We start with two sequences. The target is an NTP pyrophosphohydrolase from the NUDIX hydrolase family, from Pseudomonadota, possibly one domain of a longer protein: MDPVICTVDVVLLTLTAEGLEVALLKREHAPFKGVAALPGGYIHARTDTDARDAARRVLLDKTGIAAPYLEQLATFSGAARDPRGWSVSIAYYALVPAATIAQAERHEVRLYSVDRLPPLPFDHGDIIETAVSRLRSKSQYSSLPCHLLGEVFTLPQLQRVYEVLMGESINKVSFRRKMTEMDMLDPVDGQFDSSGAHRPAQLYRLKPAFREQLQLLERGL

The binder is a nanobody, and this is the starting design: DVQLVESGGGSVQAGGSLRLSCAASGKVRDIVWMGWFRQAPGKEREGVAAGLVGSDYTYYADSVKGRFTVSLDNAENTVYLQMNSLKPEDTALYYCAALIRYRSPRSGGRSRLYWGQGTQVTVSS

Co-folded model of the target and the binder:
Amino acid sequence: MDPVICTVDVVLLTLTAEGLEVALLKREHAPFKGVAALPGGYIHARTDTDARDAARRVLLDKTGIAAPYLEQLATFSGAARDPRGWSVSIAYYALVPAATIAQAERHEVRLYSVDRLPPLPFDHGDIIETAVSRLRSKSQYSSLPCHLLGEVFTLPQLQRVYEVLMGESINKVSFRRKMTEMDMLDPVDGQFDSSGAHRPAQLYRLKPAFREQLQLLERGL
Amino acid sequence: DVQLVESGGGSVQAGGSLRLSCAASGKVRDIVWMGWFRQAPGKEREGVAAGLVGSDYTYYADSVKGRFTVSLDNAENTVYLQMNSLKPEDTALYYCAALIRYRSPRSGGRSRLYWGQGTQVTVSS
């Protein structure tokens, strides 16, 4: 009985001025050496506690990013996706602010618009499209958009992220009322964003309960 | 649907050459890659060579590097395999394969693998 190749791949997503982007890096080994690909790797059965631990390790090793929001996406498998043999990828997606990627200073990591991807190996095109679809569809009912901003942010900043991901404008008053109802945010005591030229804006952060696990809300935006 | 049709197989003496071709027809969409697999009697199917559409990248199994050349004609949805310096161990049923991506706004991307019926290559000593 031939062993099944078992790997993880991580769709690391961020939001820039160009829109939603994914982090890719050139593969170091055949097959597809030199081709831009998702951060990925084999599961290390002796040291990885589980697939999520493998995904965290791979993401850290390949991109320098520790402890992002990380969620399992789906399993992609079969004989055809990998010319080496029958393989499984337990895929994850991760969300970080663009500054986090810049601060890691990994020059081999490059960001690509999810709408203008380069030729990709294996089924990485499917994995990325699935992750983008998941992020867009779940953002309406969740705190996911918060993970694309820094630790603290203003409501106008958050509203813009929701609008980009959902593909539609949201009324400002309705958005603020809904954020109150969803109760995902804490104001940052005594702190306002005064970097703008006009009025200071209240800074917020995500409540602890929403930082590491997705919590779907009964009523979203 | 999509059909893959191989041609170019046959018998040749060791040291000889053959050229395989495979055309994809039907409702062909976004081809991710096209390539060649082979299966010798009593062995598992193995990847031989492949080309990534939209890229200069080509993949070769170690056993065929330097002897085989894969090429793509994207306008004709066709992949070729030029096999030079053939050895008896290259004897196998050669299959064309194509990974074709079908986009879906609601559910994300779905890729499907298509296979040809195979063409026999026999290399005699």
């Amino acid at each position: 009985m031939d062993p099944v190749i078992c790997t993880v791949d991580v769709v690391l997503l961020t939001l820039t001025a160009e829109g939603l982007e994914v982090a890719l890096l050139k593969r170091e080994h055949a097959p597809f050496k030199g081709v831009a690909a998702l951060p990925g790797g084999y599961i290390h059965a002796r040291t990885d506690t589980d697939a999520r631990d493998a995904a965290r390790r791979v993401l850290l090793d390949k991109t320098g990013i520790a402890a992002p929001y990380l969620e399992q996406l789906a399993t992609f498998s079969g004989a055809a996706r990998d010319p080496r043999g029958w393989s499984v990828s337990i895929a994850y997606y991760a969300l970080v602010p663009a500054a986090t990627i810049a601060q890691a200073e990994r020059h081999e990591v490059r960001l690509y618009s999810v709408d203008r991807l380069p030729p990709l190996p294996f089924d990485h095109g499917d994995i990325i499209e699935t992750a983008v679809s998941r992020l867009r569809s779940k953002s309406q009912y969740s705190s996911l958009p918060c993970h694309l901003l820094g630790e603290v942010f203003t409501l106008p900043q958050l509203q813009r992220v929701y609008e980009v991901l959902m593909g539609e404008s949201i009324n400002k008053v309705s958005f603020r009322r809904k954020m109150t109802e969803m109760d995902m945010l804490d104001p940052v005591d005594g702190q306002f964003d005064s970097s703008g030229a006009h009025r200071p804006a209240q800074l917020y952060r995500l409540k602890p309960a929403f930082r590491e696990q997705l919590q779907l809300l009964e009523r979203g935006l | 649907d999509v059909q893959l049709v191989e041609s170019g197989g046959g018998s040749v003496q060791a040291g000889g050459s053959l050229r395989l071709s495979c055309a994809a027809s039907g409702k062909v969409r976004d081809i991710v890659w096209m390539g060649w697999f082979r299966q010798a009697p009593g062995k598992e199917r193995e990847g031989v060579a492949a080309g990534l559409v939209g890229s200069d990248y080509t993949y070769y199994a170690d056993s065929v590097k330097g002897r085989f050349t894969v090429s793509l004609d994207n306008a004709e949805n066709t992949v070729y395999l030029q096999m030079n310096s053939l050895k008896p161990e290259d004897t196998a049923l050669y299959y064309c394969a194509a990974l074709i991506r079908y986009r879906s706004p609601r559910s994300g991307g779905r890729s499907r693998l298509y296979w040809g019926q195979g063409t026999q290559v026999t290399v005699s000593s």

Residues are numbered sequentially along each chain as shown, not by an antibody scheme. Everything that follows, structures and binding effects alike, is calculated rather than measured, and only experiments could confirm it.

The site has two characters. One side is greasy: the target's F32, V35, P119 and L120, which meet the binder's CDR2 through L52, S55 and Y57. The other is acidic: the target's D126 and E129, on a helix, which meet CDR3. There the binder's R101 forms salt bridges with both acids, R103 lies against E129, and G109 and S111 add hydrogen bonds. Between the two, the binder's L113 touches the target's A80. One awkward spot is the binder's E44, which sits near the target's D2, negative facing negative.

The starting design is our first incumbent. Each mutant is built on the incumbent of the moment.

## Mutant 1: S111G

The first substitution is S111G, in CDR3, and predicted binding is far weaker. The incumbent stays. In it, S111 makes two hydrogen bonds to the target's D126, one from its backbone and one from its side chain. With glycine, the model finds no placement it can trust. Glycine has no side chain to offer an acid, so the loss of that polar partner probably contributes.

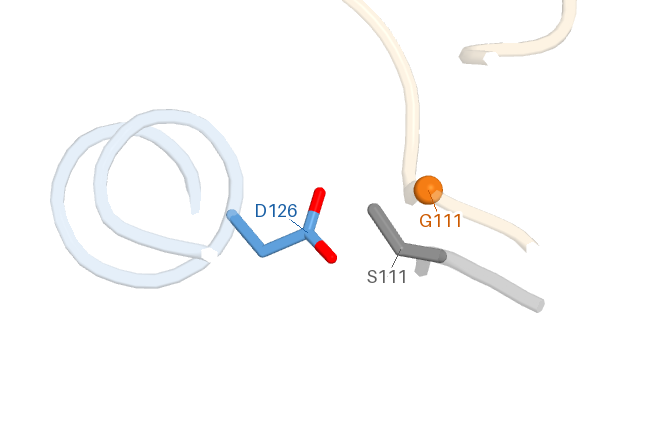
S111G in CDR3, facing the target's D126; the old side chain is gray, the new one orange and the target blue. The close-ups each come from a single predicted structure, whose polar contacts are dashed; only those that persist from model to model count as bonds in the text.

## Mutant 2: W33Y

Next comes W33Y, in CDR1. Predicted affinity is higher, and this mutant becomes the incumbent. The tryptophan only grazes the target's A80. The tyrosine's side chain forms a hydrogen bond to the backbone of that same residue. Tyrosine keeps an aromatic ring but is smaller and carries a hydroxyl, which likely suits a spot where backbone is within reach.

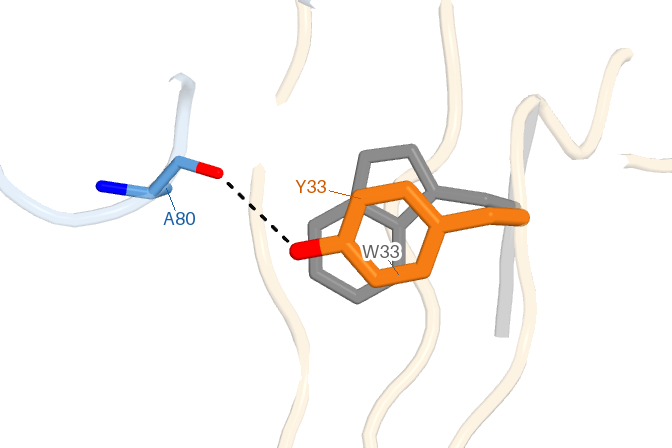
W33Y in CDR1, beside the target's A80.

## Mutant 3: Y59H + R103L + P105L + G109E

Four substitutions arrive together: Y59H in CDR2, and R103L, P105L and G109E in CDR3. The calculation strongly disfavors the set, and the W33Y design remains the incumbent. There, Y59 has slight contact with the target's P31, R103 lies against E129, and the backbones of P105 and G109 hydrogen-bond to S133 and E129. None of the four new residues is placed reliably. Near E129 the set removes a positive charge and adds a negative one, which plausibly hurts, but the four effects can't be separated.

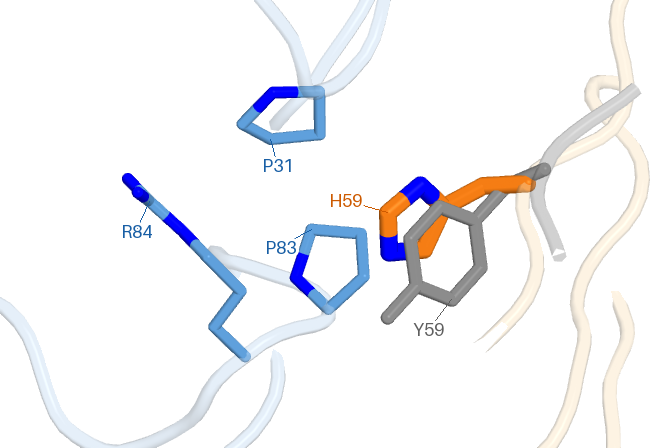
Y59H in CDR2, near the target's P31, P83 and R84.

## Mutant 4: G109L

Here G109L is tried alone. Predicted binding is much weaker, so the incumbent holds its place. G109 sits in CDR3 against the acidic helix, where its backbone hydrogen-bonds to the target's E129. With leucine, the modelled interface is no longer dependable. A bulky side chain where there was none may be hard to fit in this version of the binder.

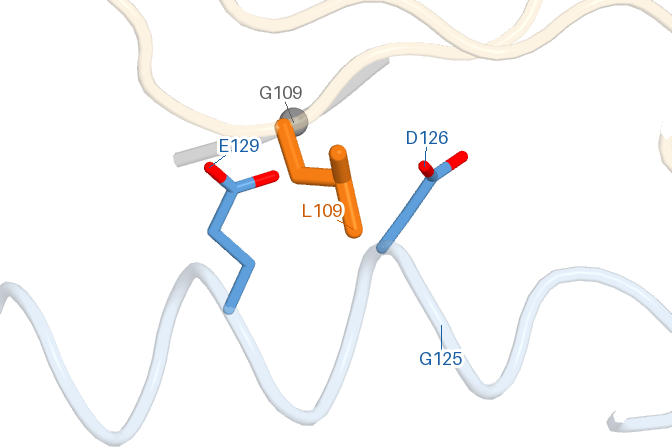
G109L laid onto the earlier design's pose, near the target's G125, D126 and E129.

## Mutant 5: S111T

We return to position 111, now with S111T. The calculation disfavors it, though less severely than S111G, and the incumbent is unchanged. Serine's two hydrogen bonds to the target's D126 are not reproduced in any pose we can rely on. Threonine keeps the hydroxyl and adds only a methyl group, so the chemistry gives no obvious reason for the drop, and the contacts don't supply one.

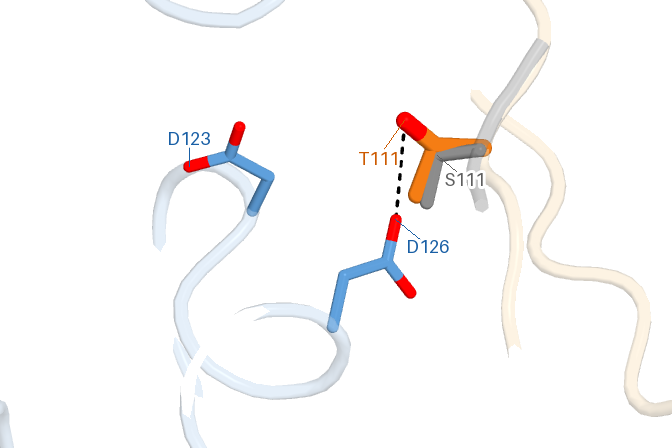
S111T in CDR3, near the target's D123 and D126.

## Mutant 6: G54W

G54W puts the largest side chain in place of the smallest, in CDR2. It is expected to reduce affinity greatly, and we keep the incumbent. G54 makes only light contact with the target's P119, so there is little interaction to lose. The tryptophan has no trustworthy position in the model. Sheer size is the likely problem: the loop runs close to the target here, and an indole needs room.

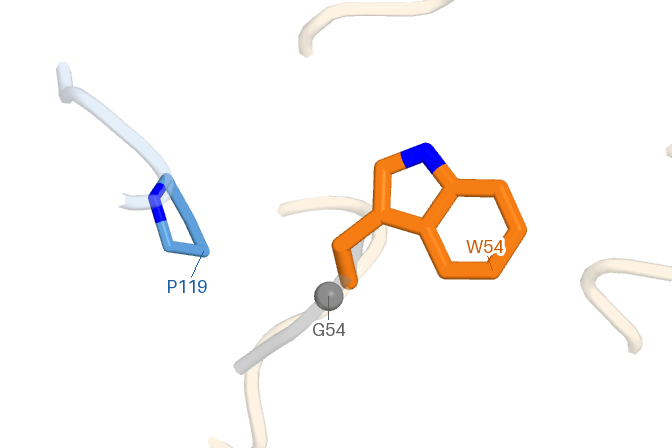
G54W in CDR2, next to the target's P119.

## Mutant 7: L52A + Y57N + S111N

This mutant combines L52A and Y57N in CDR2 with S111N in CDR3. Predicted affinity is far lower, and the incumbent survives. L52 covers the target's F32, V35, P119 and L120. Y57 rests on F32 and V35, and its side chain hydrogen-bonds to the backbone of F32. S111 holds D126. After the change, none of these contacts can be modelled with confidence. Two of the substitutions shrink or polarize the greasy side, a plausible cost, but no one of the three can be blamed.

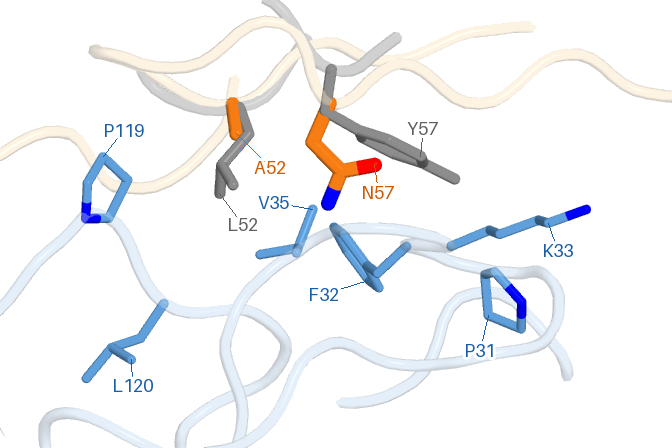
L52A and Y57N laid onto the earlier design's pose, around the target's P31, F32, K33, V35, P119 and L120.

## Mutant 8: Y57F + Y59D + G108R

Now Y57F and Y59D in CDR2 join G108R in CDR3. Predicted binding weakens sharply, and the incumbent stays put. Y57F keeps the ring but gives up the hydroxyl, and with it the side-chain hydrogen bond to the backbone of the target's F32. Y59 lightly touches P31, and G108 brushes E129, T130 and S133. The new residues have no reliable pose. Y59D swaps an aromatic ring for a charge beside a proline, which may be unhelpful, though the trio doesn't isolate it.

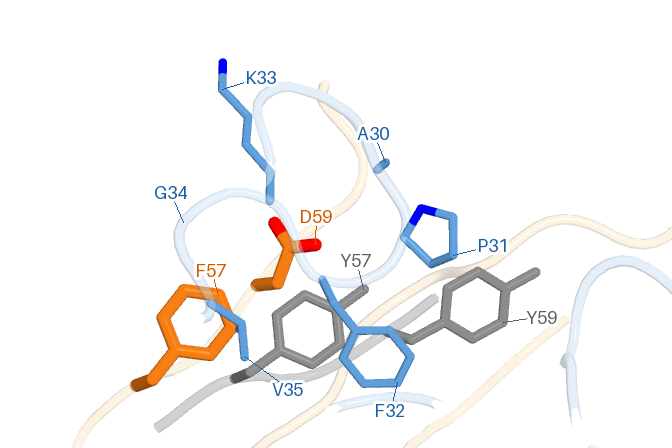
Y57F and Y59D in CDR2, along the target's A30, P31, F32, K33, G34 and V35.

## Mutant 9: V53I + R103K + L113M

Three conservative substitutions follow: V53I in CDR2, with R103K and L113M in CDR3. The calculation disfavors them by a wide margin, and the incumbent is retained. V53 has marginal contact with the target's P119, R103 lies along E129, and L113 covers A80. Charge is kept at 103 and greasiness at 53 and 113, yet the model loses its grip on the complex. The contacts don't tell us why.

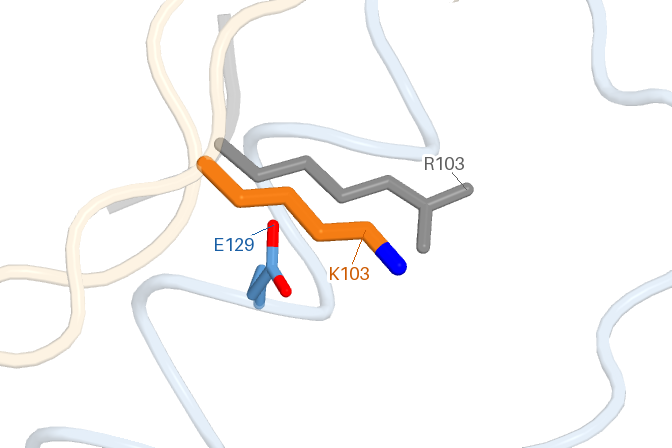
R103K in CDR3, beside the target's E129.

## Mutant 10: G54L

G54L revisits the CDR2 glycine with a smaller side chain than tryptophan. Predicted binding is weaker, though not as drastically as with G54W, and the incumbent remains. Like the glycine, the leucine makes only slight contact with the target's P119. So the added bulk earns no visible new interaction, and the contacts alone don't account for the loss.

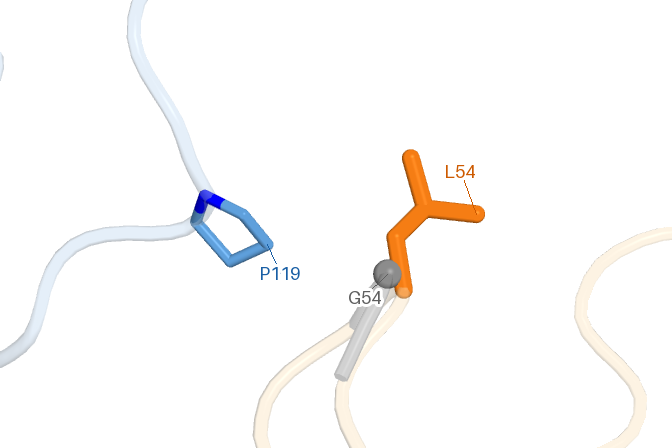
G54L in CDR2, next to the target's P119.

## Mutant 11: Y57A + R106S + G109L

This mutant joins Y57A in CDR2 to R106S and G109L in CDR3. Predicted affinity is much higher, and it takes over as the incumbent. The binder also shifts on the target. A57 still touches F32, but the tyrosine's hydrogen bond and its contact with V35 are gone. S106 has no lasting contact, where R106 had a backbone hydrogen bond to S133. L109 now lies against E129.

Elsewhere, Y33 and A50 reach the target's P83, and F37 reaches A80. In exchange, L52 and S55 leave P119, and R101 gives up its salt bridge with E129. A smaller residue at 57 may let the binder settle differently, but the three substitutions come as a package. G109L, so costly alone, is evidently tolerated in this company.

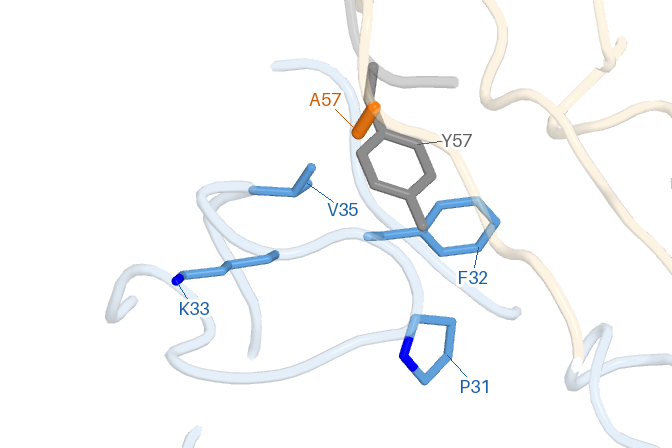
Y57A in CDR2, near the target's P31, F32, K33 and V35.

## Mutant 12: A50L + Y59Q + L109R

On the new incumbent we try A50L and Y59Q in CDR2, with L109R in CDR3. Predicted binding is far weaker, and the incumbent is kept. A50 sits against the target's P83, Y59 spans P31, P83 and R84, and L109 lies on E129. None of the replacements is placed with confidence. Arginine near E129 looks attractive on charge alone, but it doesn't rescue this set. Glutamine lacks tyrosine's ring, which may matter beside two prolines.

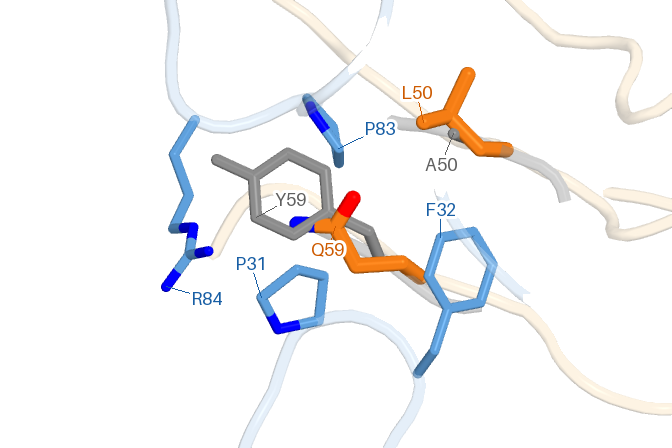
A50L and Y59Q in CDR2, around the target's P31, F32, P83 and R84.

## Mutant 13: D30S + L52M + S111T + L113G

Four substitutions come at once: D30S in CDR1, L52M in CDR2, and S111T and L113G in CDR3. Predicted affinity rises, and this mutant becomes the incumbent. M52 keeps the target's F32, V35 and L120 and adds P119 and P121. T111 keeps both hydrogen bonds to D126 and also touches D123. G113 only skims A80, where leucine covered it, and position 30 has no steady contact before or after.

V32 now meets P121, and L99 meets R81 and F122, while F37 leaves A80 and R101 loses its hydrogen bond to the backbone of G125. Methionine's long, flexible, greasy side chain plausibly suits this surface. Still, the gain belongs to the group.

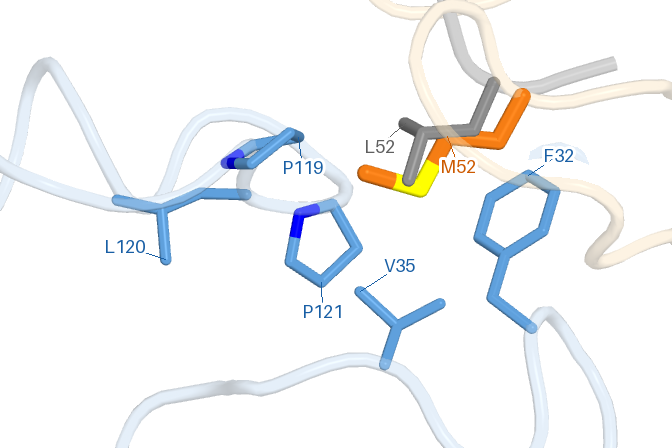
L52M in CDR2, over the target's F32, V35, P119, L120 and P121.

## Mutant 14: Y33W + A50P + L109N

Y33W restores the original CDR1 tryptophan, alongside A50P in CDR2 and L109N in CDR3. The set is expected to reduce affinity severely, and the incumbent stands. Y33 touches the target's F32, A80 and P83, and its side chain hydrogen-bonds to the backbone of A80. A50 fits against F32 and P83, and L109 against E129. The model can't place the new trio reliably. Losing the tyrosine hydroxyl is one plausible cost among three changes.

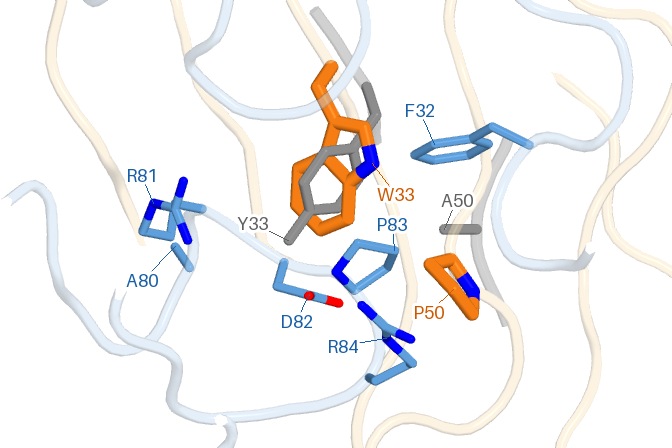
Y33W and A50P laid onto the earlier design's pose, near the target's F32, A80, R81, D82, P83 and R84.

## Mutant 15: A57L + Y59K + L99Q

Here A57L and Y59K, in CDR2, accompany L99Q in CDR3. Predicted affinity falls steeply, leaving the incumbent in place. A57 rests on the target's F32, Y59 on P31, P83 and R84, and L99 on R81 and F122. Their replacements have no dependable pose. Y59K places a positive charge near the target's R84, a likely mismatch, but its share of the loss is unknown.

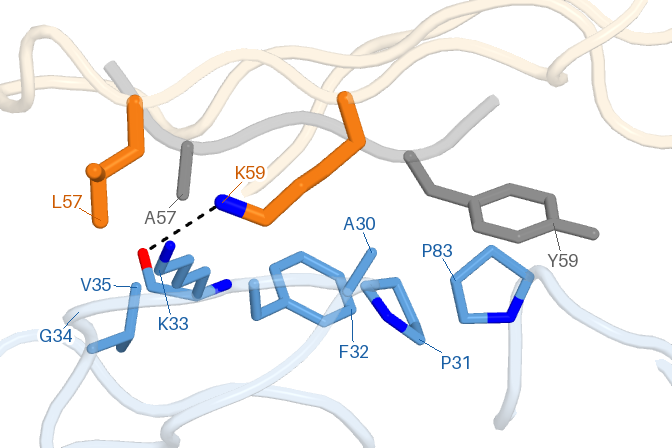
A57L and Y59K in CDR2, around the target's A30, P31, F32, K33, G34, V35 and P83.

## Mutant 16: A57N + T58F + G113Y

Last come A57N and T58F in CDR2 with G113Y in CDR3. Predicted binding is much weaker, and the incumbent is not replaced. This time the new contacts are visible. N57 touches the target's K33 and hydrogen-bonds to its backbone, and Y113 reaches G78 and A80 and hydrogen-bonds to the backbone of A79. But T58's backbone-to-backbone hydrogen bond with F32 disappears, A50 leaves F32, and M52 leaves L120 and P121. The likely lesson is that new polar contacts don't make up for a disturbed CDR2.

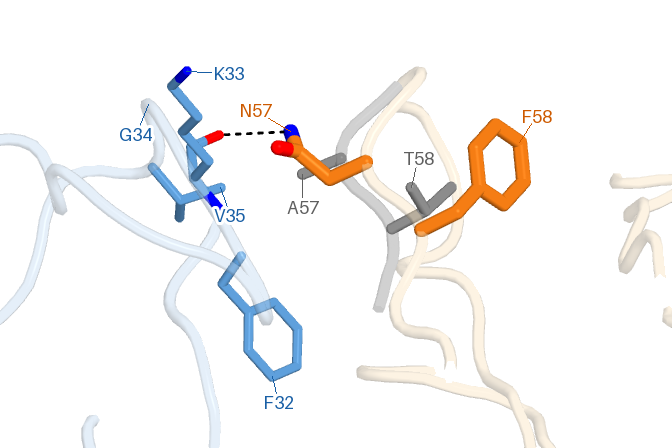
A57N and T58F in CDR2, near the target's F32, K33, G34 and V35.

The incumbent that remains, and the best design overall, is the mutant with D30S + L52M + S111T + L113G, built on W33Y and then Y57A + R106S + G109L. Its predicted binding is far stronger than the starting design's: DVQLVESGGGSVQAGGSLRLSCAASGKVRSIVYMGWFRQAPGKEREGVAAGMVGSDATYYADSVKGRFTVSLDNAENTVYLQMNSLKPEDTALYYCAALIRYRSPSSGLRTRGYWGQGTQVTVSS

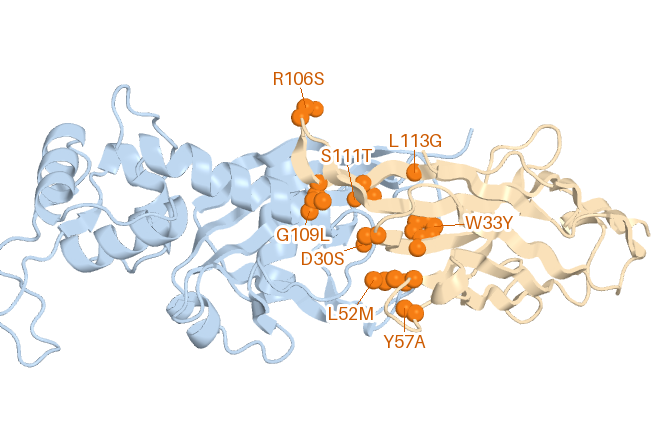
The whole final complex, target pale blue and binder pale orange, with the side chains that differ from the start as orange spheres.

## What this target wants from a binder

The predictions favor a greasy, closely fitted CDR2. Position 52 wants a flexible hydrophobic side chain over the target's F32, V35, P119, L120 and P121. Methionine serves in the best design, while alanine appears only in a losing group. Positions 50 and 57 seem to want small residues, with alanine at both, although their larger or more polar alternatives were tested only in groups. Position 54 is clearer: both leucine and tryptophan lose there on their own, so keep the glycine.

Position 59 favors tyrosine, against the target's P31, P83 and R84. Histidine, aspartate, glutamine and lysine all sit in losing sets, never alone. At 58, the backbone hydrogen bond to F32 looks worth protecting. In CDR1, tyrosine at 33 is favored over tryptophan by a clean single substitution.

Facing the acids, position 111 wants a small hydroxyl residue for D126. Glycine loses badly alone. Threonine loses alone in an early design yet belongs to the best one, so its value depends on its surroundings. The same holds for leucine at 109, harmful alone but part of a winning group. R101 keeps its salt bridge with D126 throughout the winning line and was never varied, so keeping it is the cautious choice.

What to avoid is bulk at 54, and probably polar or charged replacements at 59. E44, still close to the target's D2, is an untested place to look for improvement.